Biochemist: The target is the ImmA/IrrE family metallo-endopeptidase from Clostridioides difficile: MDFKIRELINDITQDIIQTYKIQIPIVNINQVVDALGGKVIEDSSLSGYSDGFIRKVDDSFEIVVSPYQPDTRKNFTIAHELGHLFLHMGYGIDDELWNSQDGNQYFRSGNTNKEYQSNEFAAALLMPKHEYKKNYG

The starting minibinder is: SEEARAEYERVREALEEAPDDGLLEAVERYLRELRESGRFSEDNVQVLSMYLHLRLKKAIRRKAAA

Co-folded model of the target and the binder:
Amino acid sequence: MDFKIRELINDITQDIIQTYKIQIPIVNINQVVDALGGKVIEDSSLSGYSDGFIRKVDDSFEIVVSPYQPDTRKNFTIAHELGHLFLHMGYGIDDELWNSQDGNQYFRSGNTNKEYQSNEFAAALLMPKHEYKKNYG
Amino acid sequence: SEEARAEYERVREALEEAPDDGLLEAVERYLRELRESGRFSEDNVQVLSMYLHLRLKKAIRRKAAA
Repeated sequence: MDFKIRELINDITQDIIQTYKIQIPIVNINQVVDALGGKVIEDSSLSGYSDGFIRKVDDSFEIVVSPYQPDTRKNFTIAHELGHLFLHMGYGIDDELWNSQDGNQYFRSGNTNKEYQSNEFAAALLMPKHEYKKNYG
Repeated sequence: SEEARAEYERVREALEEAPDDGLLEAVERYLRELRESGRFSEDNVQVLSMYLHLRLKKAIRRKAAA
């Protein structure tokens, strides 16, 4: 059976929105991260739009991003790291996976498939299908 | 693939009704069988695993709150 991976990711995203009562559309993604129990840290030593990292800190997490990108790109970077948090680190979903995360280093996906999955999560979180259809009609 | 799709649909339907201790075991068995088949990428099976575990946790929380 071929899973429709985009549909599963969209469904996961909607379940997370409901579980954590995330306001849609997102007005302030830093406040969303705070409500999830994490923190966004801007680090001016990072050099580009694609510089975003996440790590486990105790039983929580930190997302580190460059301040030198436009706000819309920074929001996507943060949403992308939230994709890793839920899909690949198991935060709030799979306690065994979450407990196995090494908080001494940033999460490393190690492959383009996980990056694609996190991008799909970010798109679903920031531009949910219902809001997109409103803009067309 | 027909068998895997049918098992997925059975698990999905059971999660929407009411979970019990046997349902968690069924989810884990299904995922293990998919992984052992070698027919699907591990990264995609992991996404399905997150989906099923999230739905199971939501159902348990709903039951506990009642």

Structural biologist: All structures and binding effects here are computed, not measured.

Biochemist: Judge the binder's M50G variant: does binding to the target drop?

Structural biologist: Yes, it is predicted to drop. M50, on the binder's third helix, rests against the target's L87, I93 and D94. With glycine, the binder cannot be placed reliably. Losing the side chain probably costs both hydrophobic packing and helix stability. The starting sequence remains the working design.

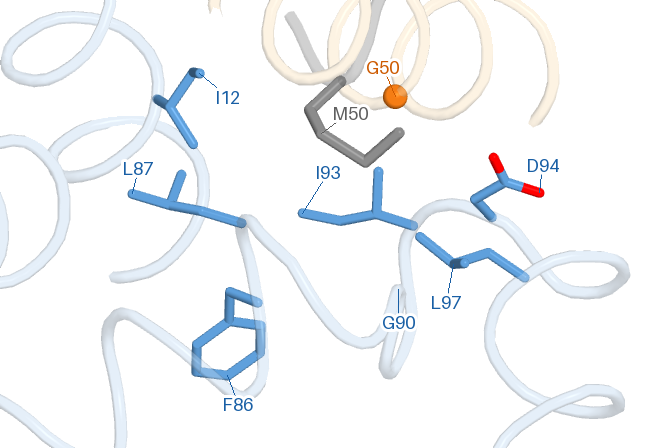
M50G near target L87, I93 and D94, with the old side chain gray, the new orange and target residues blue. Here and below, any dashes link polar atoms that lie close in one sampled model; the text counts only contacts that most of the models share.

Biochemist: How would you describe the impact of L48M on binding?

Structural biologist: Negative, by prediction. L48, also on helix 3, lies against the target's F3 and L8, whereas methionine only grazes I5 and L8. The flexible chain seems to fit this hydrophobic patch less snugly, and leucine stays.

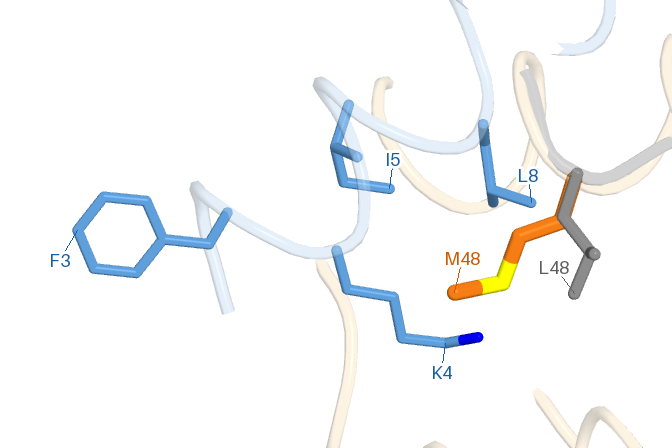
L48M beside target F3, I5 and L8.

Biochemist: If we make S41D, N44F and L48S, do we lose affinity?

Structural biologist: Yes, computed affinity falls. Loop position 41 hardly reaches the target either way. Phenylalanine at 44 keeps target I5 and adds L8, but gives up asparagine's hydrogen bond to Q117, while serine at 48 loses F3 and only brushes L8. The binder's D43 also loses its bonds to target N111 and K114. The blame cannot be divided, and none is kept.

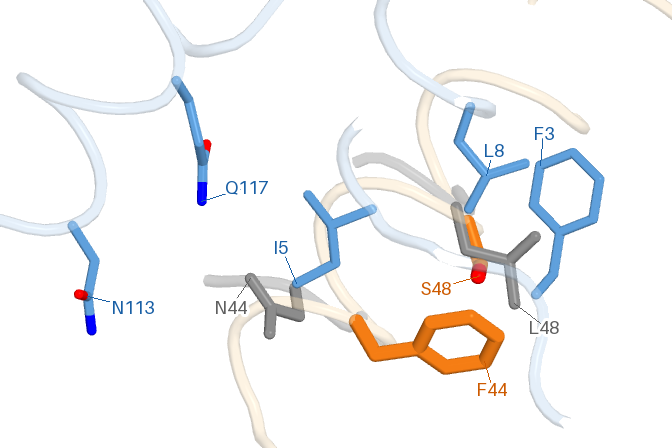
N44F and L48S with target F3, I5, L8 and Q117.

Biochemist: Does V47G reduce binding to the target?

Structural biologist: Yes, the predicted reduction is large. V47, on helix 3, nestles among the target's I5, L8 and Q117, and without it no dependable bound arrangement emerges. Valine probably serves as a hydrophobic anchor, and it stays.

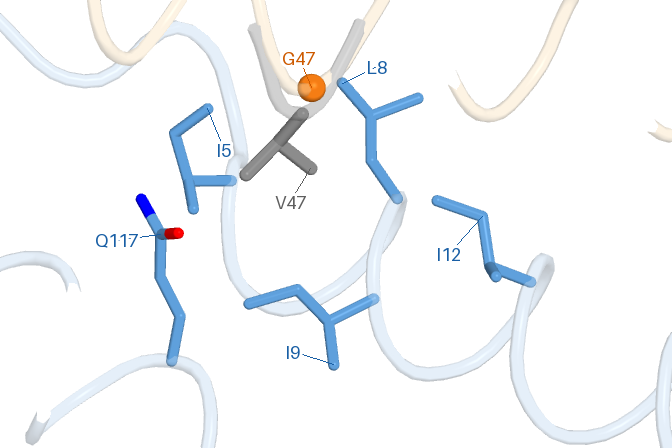
V47G among target I5, L8 and Q117.

Biochemist: Judge the variant with Y51W, L54P and K57E: does binding drop?

Structural biologist: Yes, modelled binding drops. On helix 3, Y51 meets target L8, D11 and I12, L54 meets I12, D15 and I93, and K57 forms a salt bridge with D95. The variant's placement is uncertain. Proline may disrupt the helix and glutamate may repel D95, but neither effect is isolated. All three mutations are discarded.

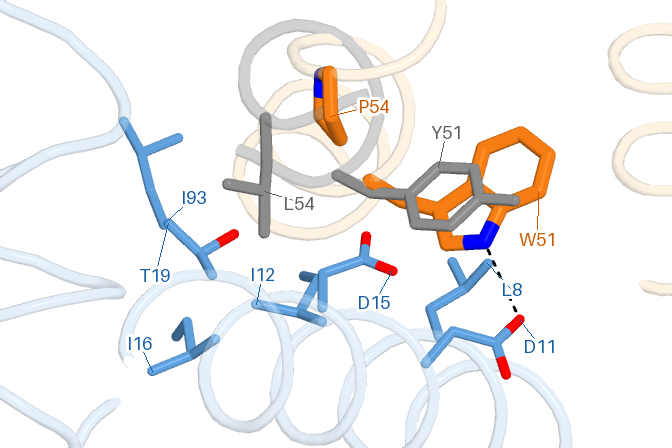
Y51W and L54P facing target L8, I12, D15 and I93.

Biochemist: What is the impact of L54I?

Structural biologist: Negligible, the prediction suggests. Isoleucine touches the target's I12, D15 and I93 just as leucine does, so either hydrophobic shape appears to serve. The working design keeps leucine.

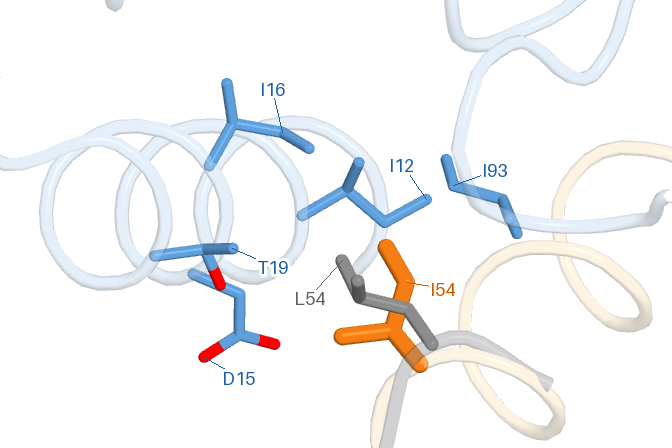
L54I with target I12, D15 and I93.

Biochemist: If we make Y30A and F40I, do we lose affinity?

Structural biologist: Yes, it is expected to fall. Alanine on helix 2 loses tyrosine's faint contact with target M1 and F3. The binder's loop residue F40 covers both, while isoleucine merely skims M1. A salt bridge forms between binder E9 and target K4, but another, from binder R55 to target D15, disappears. Reduced aromatic packing may be the cost; neither mutation is retained.

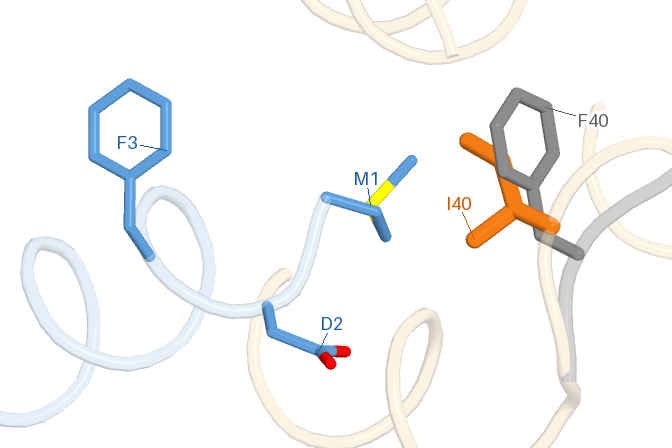
F40I beside target M1, D2 and F3.

Biochemist: Do R5E, E13R and L24K together reduce binding?

Structural biologist: No, they increase predicted binding. On helix 1, R5 leans on target M1, whereas glutamate forms a salt bridge with target K4. Putting an opposite charge near that lysine plausibly helps. Binder positions 13 and 24 have no lasting target contact before or after, though they could contribute indirectly. All three enter the working design.

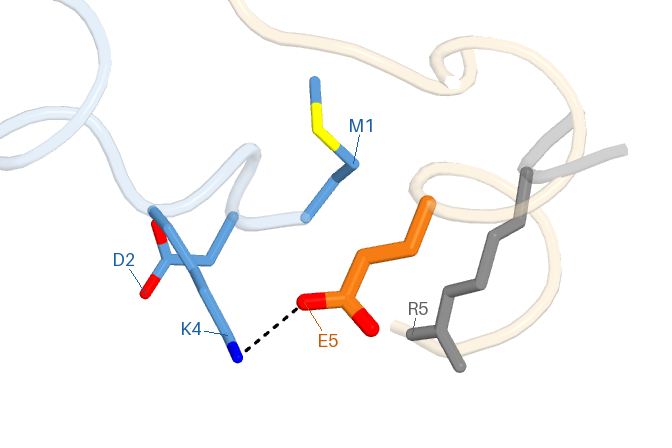
R5E near target M1, D2 and K4.

Biochemist: Judge E2R with M50I: does binding drop?

Structural biologist: No, computed binding climbs. Position 2, on helix 1, stays off the interface. Isoleucine at 50 keeps target L87 and I93 and exchanges D94 for I12, a more hydrophobic setting that may suit it well. Binder L34 also picks up target F3. Both mutations carry forward, although this trial cannot separate their effects.

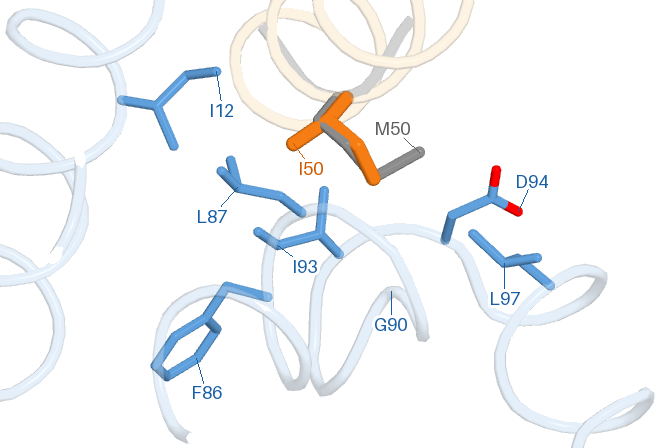
M50I among target I12, L87, I93 and D94.

Biochemist: How would you describe the impact of L48F with K57V?

Structural biologist: Negative, as modelled. Phenylalanine contacts target I5 and L8 instead of F3 and L8, and the binder's L34 and F40 lose F3 too. Valine still touches target I93 but has no charge to pair with D95. Either loss could matter, and the working design is unchanged.

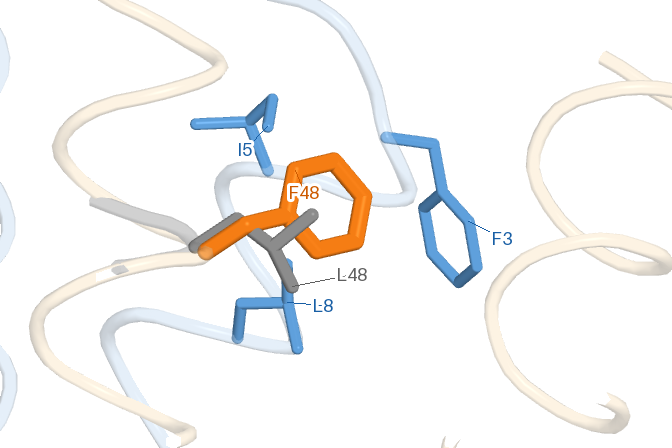
L48F with target F3, I5 and L8.

Biochemist: If we make I50L, do we lose affinity?

Structural biologist: Yes, predicted affinity falls sharply. Leucine holds target L87 and I93 but misses I12. Elsewhere, binder E9 gains target K4, while binder L34 loses target F3 and binder R55 its salt bridge to D15. Since the two side chains are the same size, shape seems decisive. Isoleucine stays.

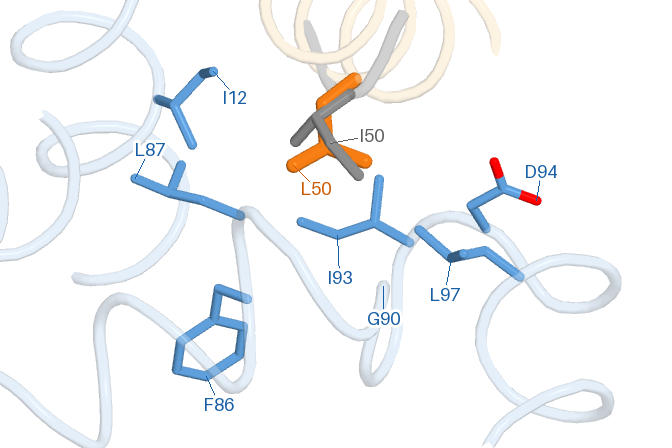
I50L near target I12, L87 and I93.

Biochemist: Does combining F40Q, N44D and H53Q reduce binding?

Structural biologist: No, binding is predicted to hold. Q40 still lies against target M1 and F3, adding hydrogen bonds to D2 and the M1 backbone. On helix 3, D44 hydrogen-bonds to target Q117, and Q53 to target D94 while leaving I93. Binder L34 and V47 lose target F3 and L8, respectively. New polar bonds may just offset lost packing, and the set is not adopted.

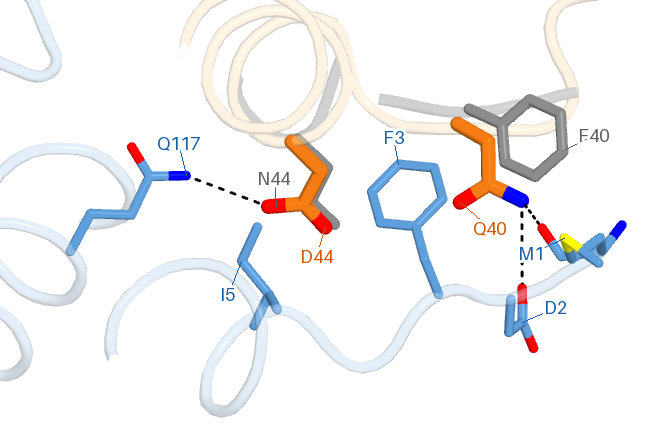
N44D and F40Q with target M1, D2, F3, I5 and Q117.

Biochemist: Judge the Y30M variant: does binding drop?

Structural biologist: No, it climbs in the prediction. Tyrosine only grazes target F3, and methionine makes no persistent contact. Target M1 gains the binder's E5 as a neighbour and loses its F40. These shifts do not explain the improvement, but Y30M joins the working design.

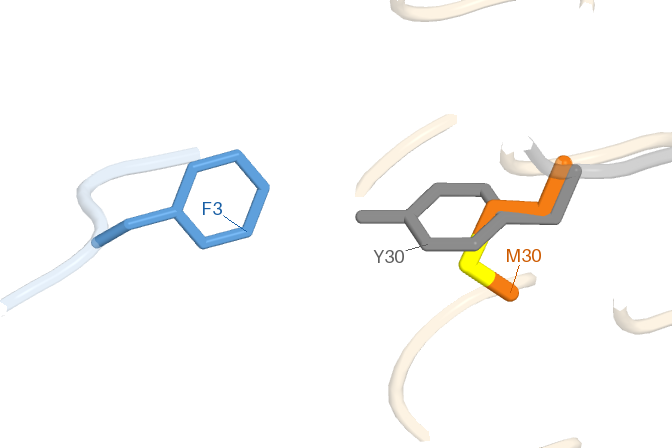
Y30M with target F3.

Biochemist: What impact does K57L have on binding?

Structural biologist: A strongly negative one, by prediction. Lysine lies along target G92 and I93 and pairs its charge with D95; leucine retains only I93. Contacts also shift around the target's N-terminus, but the missing salt bridge is the likeliest cause, consistent with the earlier trials containing glutamate or valine here. Lysine stays.

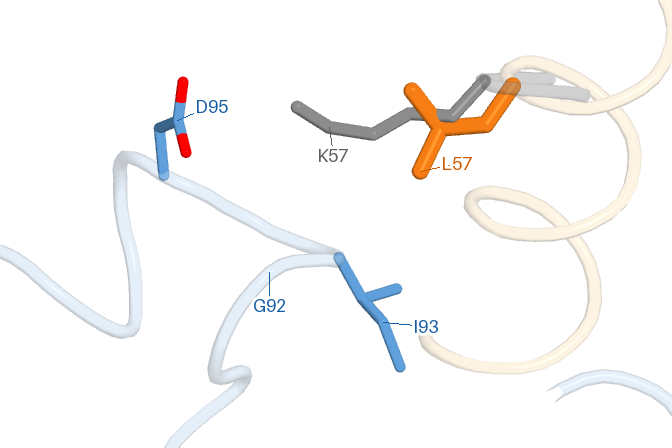
K57L beside target G92, I93 and D95.

Biochemist: If we make Y51W alone, do we lose affinity?

Structural biologist: Yes, modelled affinity falls. Tryptophan keeps target L8 and I12 but loses D11, and the binder's nearby L54 parts from target D15. The bulkier ring may sit less comfortably along this target helix, so tyrosine remains.

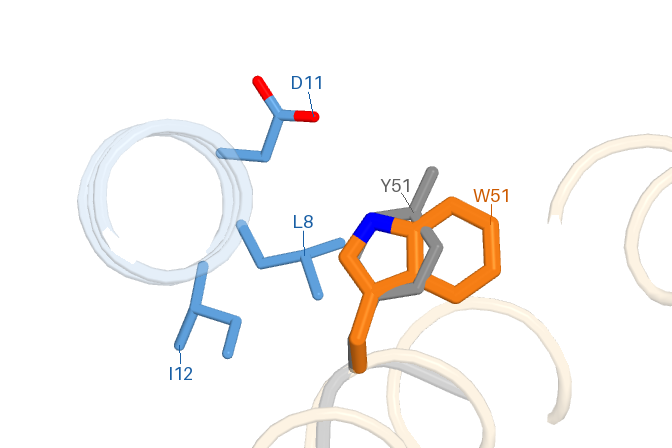
Y51W facing target L8, D11 and I12.

Biochemist: Do I50V, H53L and R61K reduce binding?

Structural biologist: Yes, computed binding is greatly reduced. Valine reaches the same target I12, L87 and I93 with less bulk. Leucine at 53 adds target I93 but sets a nonpolar group against charged D94, and lysine at 61, further along helix 3, loses a glancing contact with target T19. Looser filling at 50 is one possible cause among several. None carries forward.

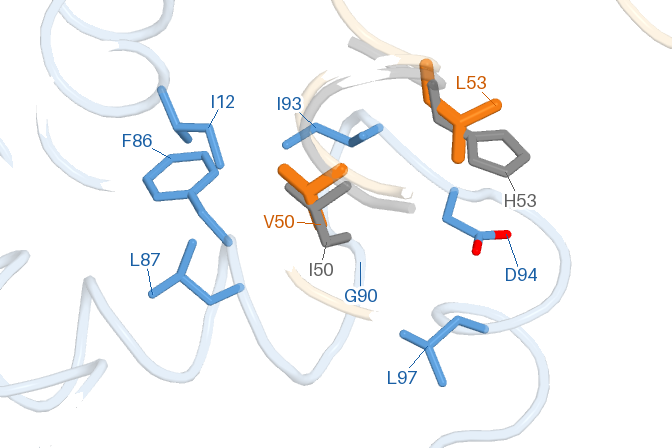
I50V and H53L among target I12, L87, I93 and D94.

Biochemist: Judge L48Y: does binding drop?

Structural biologist: Yes, a drop is predicted. Like phenylalanine, tyrosine keeps target L8 and trades F3 for I5. Binder F40 also loses target F3, and binder E5 and Y8 lose M1. A ring here may unsettle the neighbouring packing. Leucine is kept.

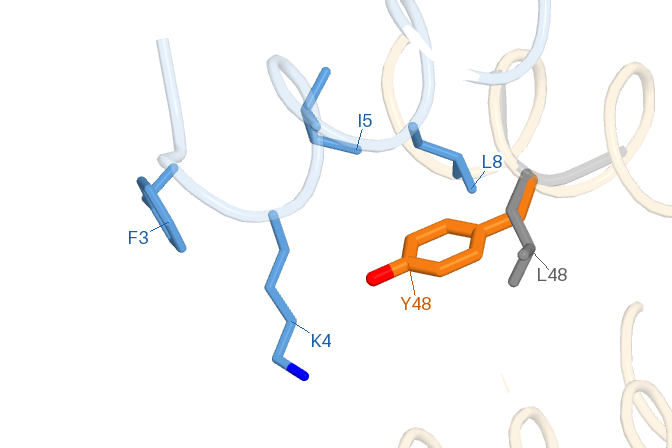
L48Y near target F3, I5 and L8.

Biochemist: How would you describe the impact of D43S with L54M?

Structural biologist: Negligible, as computed. Early in helix 3, serine keeps hydrogen bonds to target N113 and, through the backbone, Q117, but loses aspartate's bond to N111 and salt bridge with K114. Methionine keeps target I12 and D15 without I93. New hydrogen bonds from binder N44 and Q46 to target N113 and the H88 backbone may compensate. The working design stands.

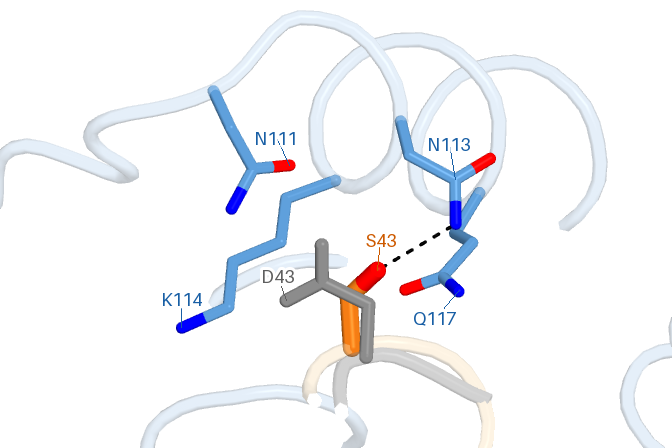
D43S with target N111, N113, K114 and Q117.

Biochemist: If we make L52M, do we lose affinity?

Structural biologist: No, we gain predicted affinity. Neither side chain at this helix 3 position steadily touches the target. However, binder Y8 now contacts target K4 and hydrogen-bonds to its backbone, and binder E9 forms a salt bridge with it. Meanwhile, binder F40 and L48 release target F3, and Y51 releases target D11. The binder's helices may settle differently, though the cause is unclear. L52M is kept.

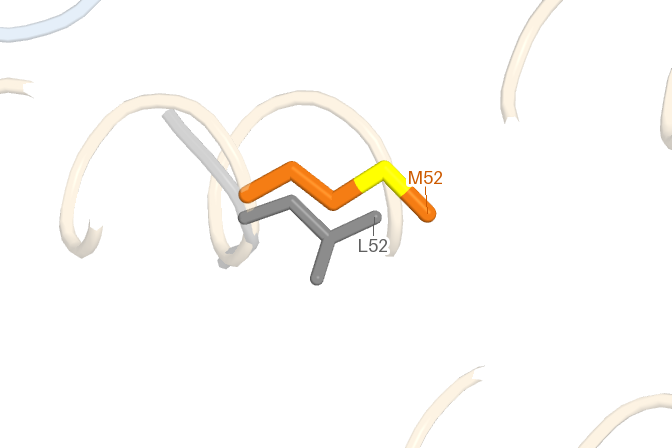
L52M, with no target residue near enough to draw.

Biochemist: Which design comes out best overall?

Structural biologist: The one carrying E2R, R5E, E13R, L24K, Y30M, M50I and L52M. Its interface is confidently modelled, and it is predicted to bind far better than the start: SREAEAEYERVRRALEEAPDDGLKEAVERMLRELRESGRFSEDNVQVLSIYMHLRLKKAIRRKAAA

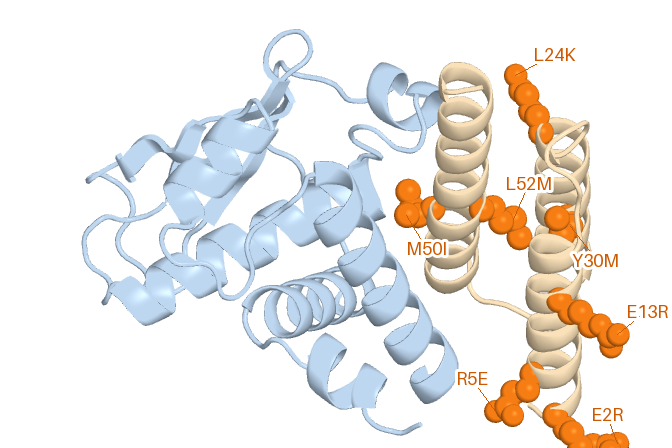
The final complex, with the target pale blue, the binder pale orange and side chains that differ from the start as orange spheres.

Biochemist: So what does this target want from a binder?

Structural biologist: The predictions favor a closely fitted hydrophobic face on helix 3. Valine at 47 meets target I5 and L8, and isoleucine at 50 spans target I12, L87 and I93, where even leucine fares much worse. Leucine is preferred at 48 and tyrosine at 51, while 54 accepts leucine or isoleucine.

Around that face, they favor complementary charges, above all lysine at 57 for target D95. Binder K58 pairs with target D15, binder R12 with target D11, and glutamate on helix 1 appears to suit target K4. Binder positions 40 and 43 look more adaptable when hydrogen bonds are available, and methionines at 30 and 52 seem to help indirectly.

They disfavor glycine at 47 or 50, methionine or aromatic rings at 48, tryptophan at 51, loss of the positive charge at 57 and, probably, proline within the binding helix.